# Fitting an antibody to a PRC-barrel protein

On one helix of a PRC-barrel domain-containing protein from Myxococcia sits a histidine, whose ring can both stack against a partner and hydrogen bond to it. With a lysine next door and a long, partly charged loop nearby, it marked the site for an antibody Fv design. All structures and binding effects here are a prediction model's presumably reasonable guesses, and none was measured.

The target sequence, possibly a single domain of the protein: MEQPAVESLGLRVITLQEGRLCGFVHRVYFHAHKRAISGVSVRKAHTAELEGWLDTADIRRVGEHVLFVDRAELIKGKSPVGRDLKDVAGLPVTALDGRFLGSLVDVGVSNWRITRLLFADGQALRIRPDDVVFGRDAVLVPARLRPEPGGAGGLLSALFGETAVGDLCRAVARVELAAHHHLCRNPPRPPARRHCQRERPGLARGFSGRSRR

The starting Fv: VH: EVQLQESGPSLVKPSQTLSLTCSVTGDDITNDDWSWIRKFPGNKLEYMGYINYSGDTVYHPSLKSRISITRDTSKNQHYLQLSSVTTEDTATYYCANQDGDYWGEGTLVTVSA VL: DIVLTQSPATLSVTPGDSVSLSCRASQSVARHLHWYQQKSHESPRLLIKYANKLESGIPSRFSGSGSGTDFTLSINSVETEDFGMYFCQQGFTDIDTFGGGTKLEIK

The two are predicted to dock like this:
Amino acid sequence: MEQPAVESLGLRVITLQEGRLCGFVHRVYFHAHKRAISGVSVRKAHTAELEGWLDTADIRRVGEHVLFVDRAELIKGKSPVGRDLKDVAGLPVTALDGRFLGSLVDVGVSNWRITRLLFADGQALRIRPDDVVFGRDAVLVPARLRPEPGGAGGLLSALFGETAVGDLCRAVARVELAAHHHLCRNPPRPPARRHCQRERPGLARGFSGRSRR
Amino acid sequence: EVQLQESGPSLVKPSQTLSLTCSVTGDDITNDDWSWIRKFPGNKLEYMGYINYSGDTVYHPSLKSRISITRDTSKNQHYLQLSSVTTEDTATYYCANQDGDYWGEGTLVTVSA
Amino acid sequence: DIVLTQSPATLSVTPGDSVSLSCRASQSVARHLHWYQQKSHESPRLLIKYANKLESGIPSRFSGSGSGTDFTLSINSVETEDFGMYFCQQGFTDIDTFGGGTKLEIK
């Protein structure tokens, strides 16, 4: 199956023992109930041929341009547990009192635990693990939480670069008008494309690789 | 709190199909991968297979011709079917998530004439 | 298929003793080796993931070590609640496998 070139590949996966290229990050998986990243898939370049998967336990470090693994044998034949993070990108983040807070485009992590939800409009929400429910059609959070101006970039920005996140924000803006229909009695104003265009350039530095490497 | 509960018959005749249900509460089954494991008399555990979050399945090769794992996301349940059972399929059957943090209580299934 | 061989099959100890349980894999599973405890009439309980990462709520007297093919579960100062079966499980390949188990019993 052919993959779209824009969203297919992220950081190079390099072994620390040999400096060997194993492939590129392609998909990111997470435990929805545990609110933590579980791992990534690794694909050879633009053929989309699967090399395998890495659990977060096997990832040594995410650098600016490279994801490090100690040895190639750590790339395993079994996918990490959980959902593809792409499947929740674009979902509305809705408070339990019914307010729409934003459309999810990225997550911020600490020690692979999700600590922030990053929205298409440039705002963010800091969360504790028990604050969030990742549903099929919405991400639910307590009414007490307040969005704030975005800070550092998220995991997708770090793995795929700011351009890939910008493309996702634009795709989310198109879908947001249709996707919110059944979840909102009073549909939110369409997300301004300028919010995605104001992508937080400094936010990508912590985890930024450049997409399509 | 995630909880799992197996249900189904405790006695099945040889050559019939064993059918079990795992009911999950406290989480949506599309948020995890779900496994069936069985424990034989003599304390041997066998990992039978799993169904992932998107509905794809992976089965133990020795069972591949007889096993089916399916789900109904609207009921938040997943199911085990094991066809052409023999007395060697007598075991306690567990459902669990793939990481092994959540297990059902287990259900003993006896295969006998 | 990856075969996990646990030894010894049975380990008889007095509470307060320290013990080590062995799990050997037929080929490398890197650090994807996990340990479970199962007491009579209970479901398995996950103790350790990835060879040495203690699960939340598991007493610190449990620890794990090893990588590749040789793995050890250690219990420092066995308590009466620790008696039961211990299984290792590998999660490196498409289908997990379990070891044959070690029974920890009171002497």

HC and LC denote the antibody's heavy and light chains, and numbering is sequential along each chain rather than by an antibody scheme. Each trial applied one or two swaps to the baseline, the best design up to that point.

## 1. HC D27->S and HC D28->K

Both aspartates sat in CDR-H1, where HC D27 rested against target H33 and HC D28 formed a salt bridge with target R136. Predicted binding was sharply reduced, and the pair was discarded.

The model could no longer place the antibody with confidence, so there were no new contacts to read. A lysine facing an arginine would turn attraction into repulsion, a plausible cause, though neither swap was tested alone.

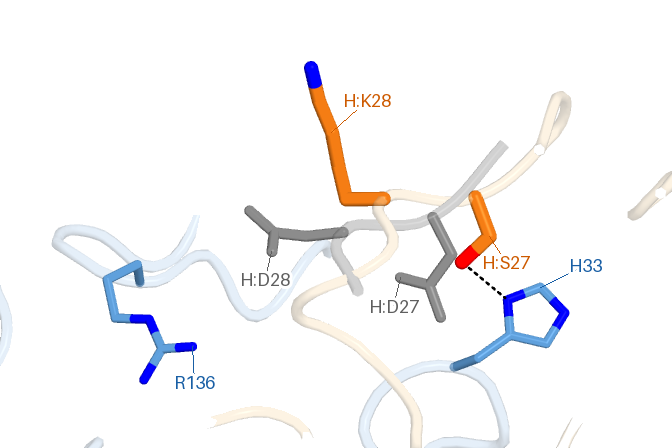
HC D27->S and HC D28->K with target H33 and R136, showing old side chains in gray, new ones in orange and target residues in blue. The close-ups each come from a single predicted structure, whose polar contacts are dashed; the text follows the consensus of the predictions, so the two can differ.

## 2. HC D33->N

HC D33, also in CDR-H1, lay against target V81 in the long loop. Replacing it with asparagine improved predicted binding, and this design became the baseline.

The asparagine kept the valine contact. Elsewhere, HC Y102 gained a hydrogen bond to target H33 and the LC G91 backbone gained one to target K78, while HC Q98 left K78 and LC H32 left target K76. A neutral amide is probably easier than a charged carboxylate to bury beside a greasy valine.

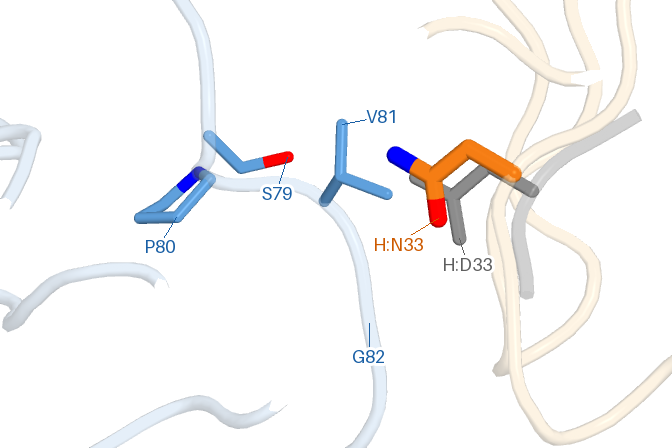
HC D33->N beside target S79, P80, V81 and G82.

## 3. HC Q98->R

In CDR-H3, HC Q98 leaned on the same target V81. Arginine here was predicted to be helpful and was carried forward.

It stayed against V81 and added a hydrogen bond to the backbone of target S79, despite coming close to the positive charge of target K78. HC N31 also reached the backbone of target F134, while HC D27 slipped off target H33. Arginine's length and hydrogen bond donors likely suited the loop's backbone carbonyls well enough to outweigh the repulsion.

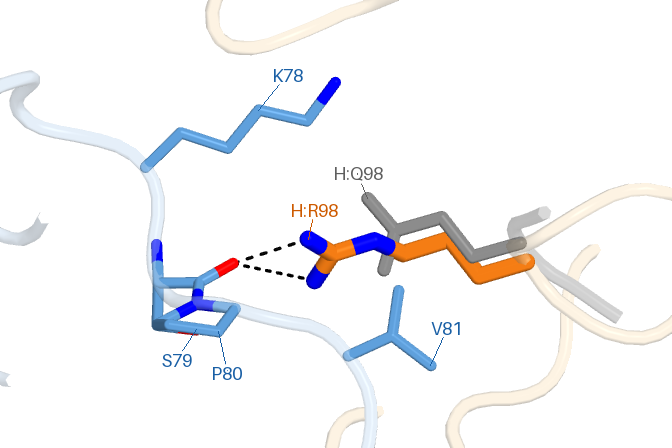
HC Q98->R with target K78, S79, P80 and V81.

## 4. HC N97->G

HC N97, at the start of CDR-H3, only grazed target H31. Removing its side chain left predicted binding essentially unchanged, so the baseline stood.

Glycine made no lasting contact with the target, and HC D99 settled against H31. The asparagine apparently contributed little that the interface would miss.

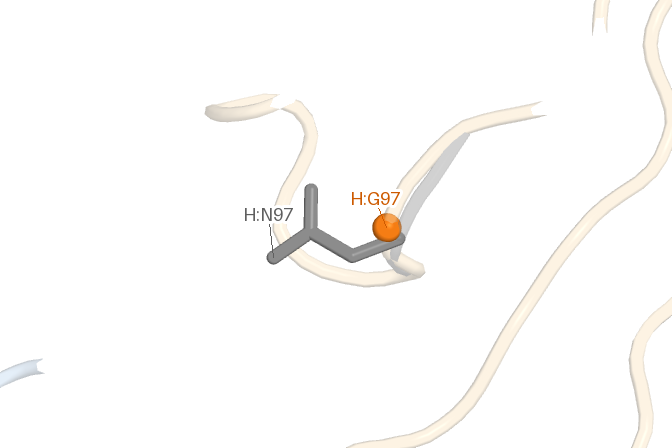
HC N97->G, with the old binder laid onto the new pose and no target residue close enough to draw.

## 5. LC T93->K

LC T93 in CDR-L3 used its backbone to hydrogen bond with target K78. Lysine was predicted to be harmless but brought no clear gain, and it was not kept.

The new residue found no steady partner, while neighboring LC F92 picked up target L74. That contact may have made up for the lost bond.

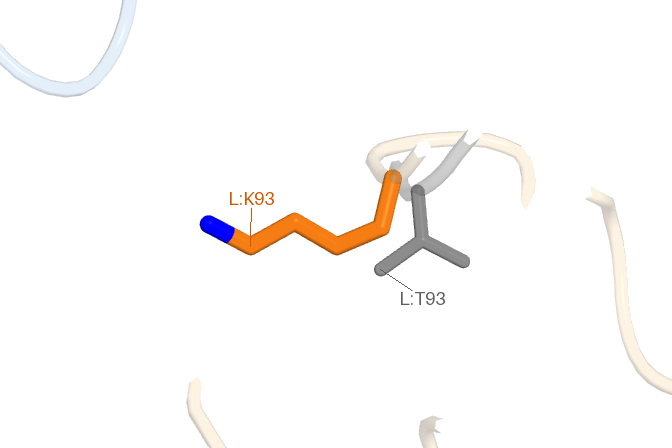
LC T93->K, with no target residue near enough to be drawn.

## 6. HC Y102->H

The ring of HC Y102, at the end of CDR-H3, lay against target H33. With histidine in its place, predicted binding was about the same, and tyrosine stayed.

The smaller ring only brushed H33, suggesting that snug packing from this position was not essential.

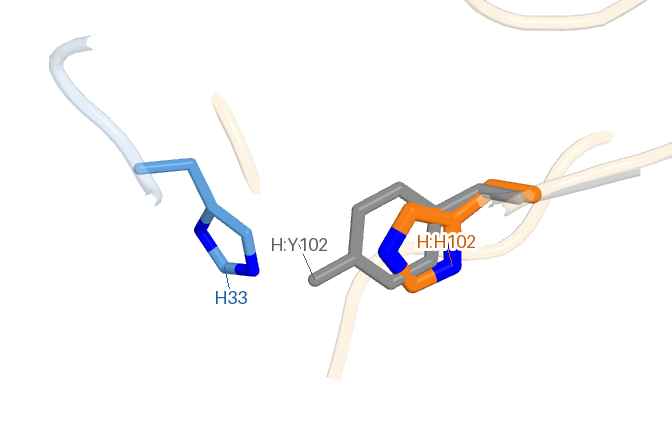
HC Y102->H next to target H33.

## 7. HC D99->L and LC R31->T

HC D99 in CDR-H3 formed a salt bridge with target K34 and touched target V81, whereas LC R31 in CDR-L1 had no regular contact. Together the swaps improved predicted binding, and both joined the baseline.

The leucine nestled against target H31 and K34, and the threonine just reached target D58. HC Y53 lost touch with target G82, but LC E55 formed a new salt bridge with K34. A lysine offers a hydrocarbon stem as well as a charged tip, so K34 may have gained a nonpolar neighbor without going short of acidic partners. The credit could not be divided between the swaps.

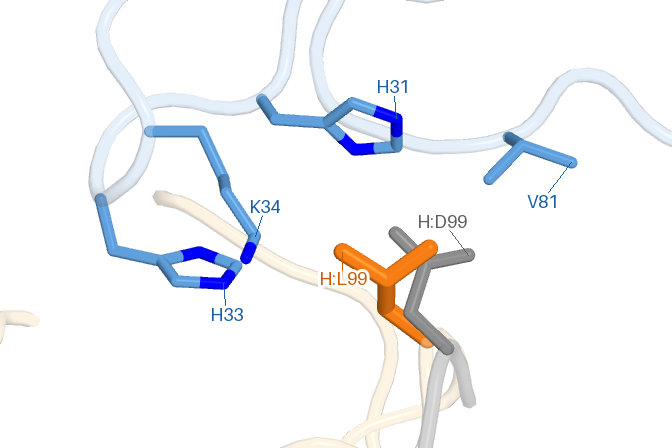
HC D99->L among target H31, H33, K34 and V81.

## 8. LC Y50->R

LC Y50 in CDR-L2 hydrogen bonded to target D55 and lay across both D55 and target A57. Arginine was predicted to be very harmful, and the baseline was retained.

Although an arginine near an aspartate might suggest a salt bridge, none formed. It made only glancing contact with A57, and HC Y53 returning to target G82 did not compensate. This patch seemed to need tyrosine's flat ring and well-placed hydroxyl more than an opposite charge.

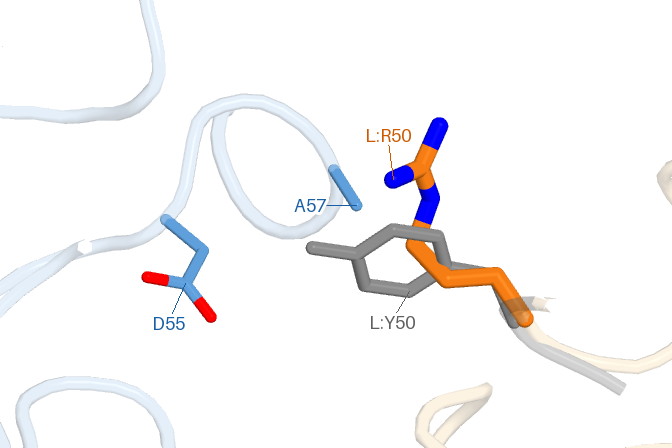
LC Y50->R with target D55 and A57.

## 9. HC Y53->E and HC L99->Q

HC Y53 in CDR-H2 spanned target Y29, R83 and D84, while HC L99 rested on target H31 and K34. Predicted binding was reduced, and neither swap was adopted.

The glutamate touched target G82 and R83 but gave up Y29 and D84, and the glutamine traded K34 for target V81. CDR-L3 gained bonds to target K78, yet the hold of HC Y50, HC R98 and LC Y50 on the target loosened. Losing an aromatic surface and placing an acid near D84 could explain the drop, but so could the more polar residue at HC 99.

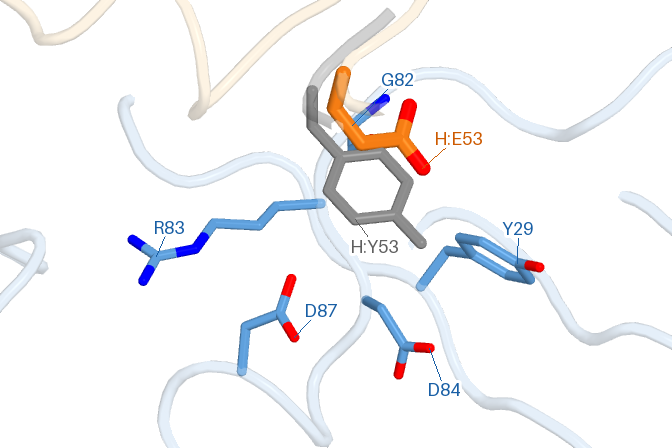
HC Y53->E with target Y29, G82, R83, D84 and D87.

## 10. HC N97->D and LC F92->Y

HC N97 by now skimmed target H33, and LC F92 in CDR-L3 sat against target K76. Modest as these swaps looked, they greatly reduced predicted binding and were dropped.

The aspartate still skimmed H33, while the tyrosine kept K76 and added a hydrogen bond to the backbone of target E73. Those local contacts did not explain the loss. Farther off, HC V2 and HC D27 engaged H33, but HC R98 lost its bonds to the backbone of target S79 and P80, and HC Y50 left S79. Either swap might have disturbed the grip on that loop.

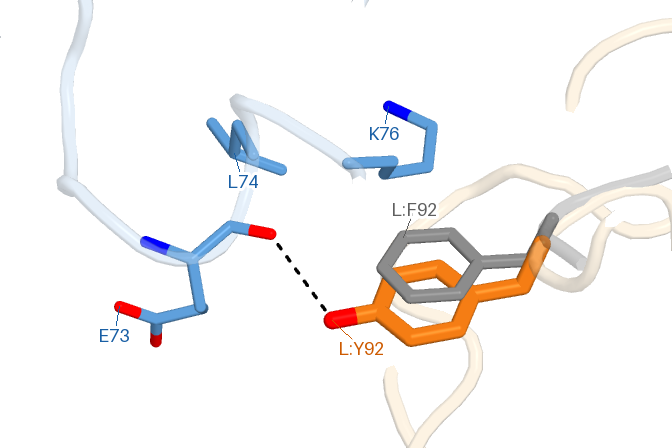
LC F92->Y with target E73, L74 and K76.

## 11. HC D27->M and HC L99->A

HC D27 had only faint contact with target H33, and HC L99 covered target H31 and K34. The combination left predicted binding roughly unchanged and did not displace the baseline.

Methionine fitted against H33, while alanine scarcely reached target H31 and V81. HC Y102 gained a hydrogen bond to H33 as HC D32 and HC D101 lost theirs, and CDR-L3 gained bonds to target K78. Gains and losses may have canceled, or leucine's bulk may have mattered little.

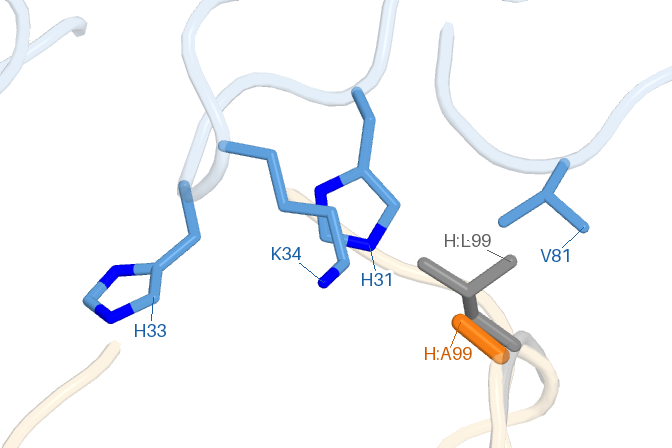
HC L99->A with target H31, H33, K34 and V81.

## 12. HC L99->P

This time HC L99, the neighbor of target H31 and K34, was changed alone. Proline was predicted to be harmful, so leucine remained.

The proline made just slight contact with H31. HC D101 moved against K34, but LC K49 also brought its positive charge close to that lysine. Since the alanine design had held up, size alone was an unlikely explanation. Proline restricts the backbone and lacks an amide hydrogen, which may have distorted CDR-H3.

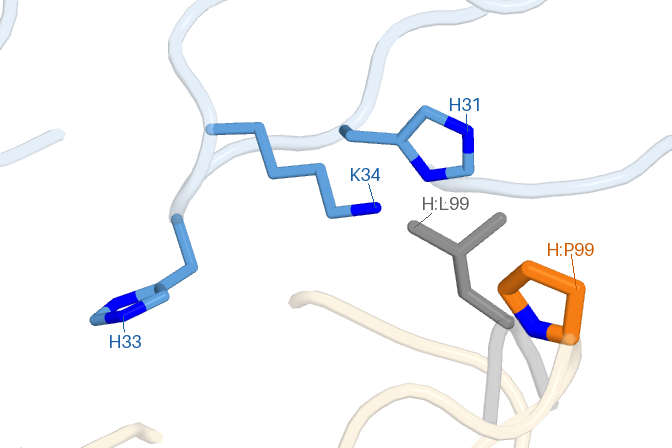
HC L99->P with target H31, H33 and K34.

## 13. HC R98->Q

HC R98 lay on target V81, close to target K78, and hydrogen bonded to the backbone of target S79 and P80. Restoring the original glutamine reduced predicted binding, and arginine was kept.

Glutamine preserved only the V81 contact. Among other shifts, HC Y50 left S79 and HC N31 lost its bond to target F134. As in trial 3, reaching the loop's backbone appeared to be worth more than avoiding a like charge.

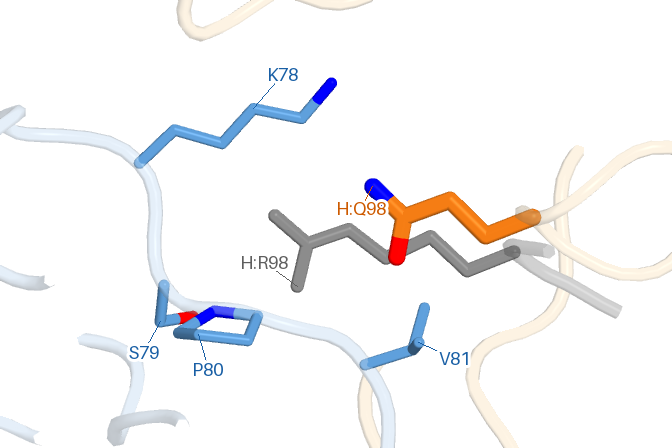
HC R98->Q with target K78, S79, P80 and V81.

## 14. HC D101->E

HC D101 in CDR-H3 combined a hydrogen bond to target H33 with a salt bridge to target K34. Lengthening it by one carbon was predicted to be harmful, and the baseline held.

Glutamate lay against K34 and kept the salt bridge, but missed the bond to H33. HC D32 lost its H33 bond too, and HC R98 let go of target P80. The shorter acid probably had the right reach to serve histidine and lysine at once.

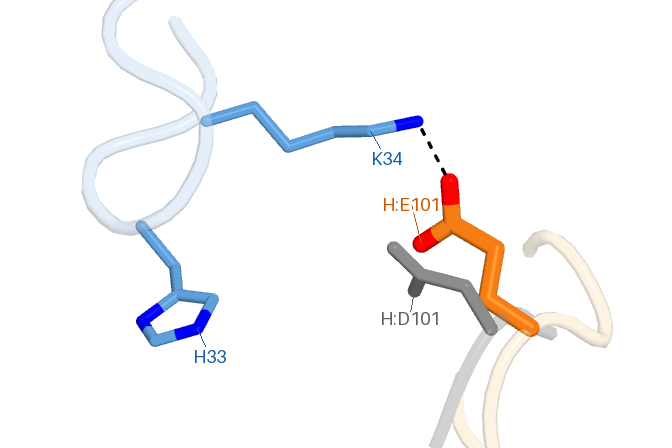
HC D101->E with target H33 and K34.

## What this target wants

The best design was the one from trial 7, carrying HC D33->N, HC Q98->R, HC D99->L and LC R31->T. Its predicted binding was greatly improved over the start, and its interface was modelled with confidence.

The final Fv: VH: EVQLQESGPSLVKPSQTLSLTCSVTGDDITNDNWSWIRKFPGNKLEYMGYINYSGDTVYHPSLKSRISITRDTSKNQHYLQLSSVTTEDTATYYCANRLGDYWGEGTLVTVSA VL: DIVLTQSPATLSVTPGDSVSLSCRASQSVATHLHWYQQKSHESPRLLIKYANKLESGIPSRFSGSGSGTDFTLSINSVETEDFGMYFCQQGFTDIDTFGGGTKLEIK

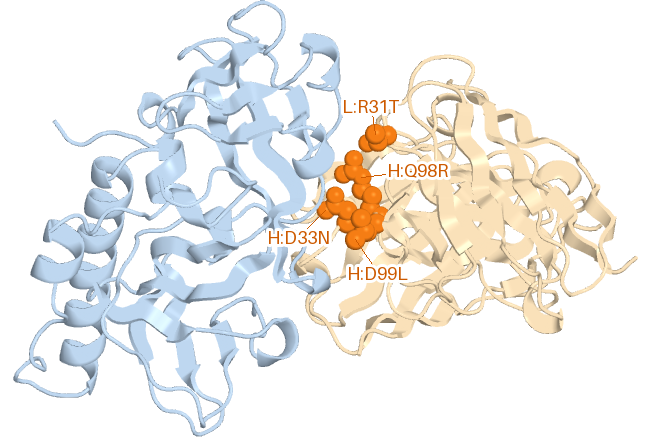
The whole final complex, with the target in pale blue, the binder in pale orange and side chains that differ from the start as orange spheres.

Along the target's S79 to G82 loop, the predictions favored side chains that could bond to the backbone: a neutral asparagine at HC 33 and a long arginine at HC 98. At target H33 and K34, they favored a short acid at HC 101, with LC E55 also pairing with the lysine. Target D55 and A57 called for tyrosine at LC 50.

Evidence from paired swaps was less certain, but supported an acid at HC 28 facing target R136, an aromatic at HC 53 over target Y29, R83 and D84, and a nonpolar residue at HC 99 alongside threonine at LC 31. Glycine at HC 97, histidine at HC 102 and lysine at LC 93 were each tolerated.

The predictions argued against proline at HC 99, a longer acid at HC 101, arginine at LC 50, and the pairings of HC S27 with HC K28, HC E53 with HC Q99, and HC D97 with LC Y92. Overall, they favored side chains whose shape and reach fitted the site over those that merely offered an opposite charge.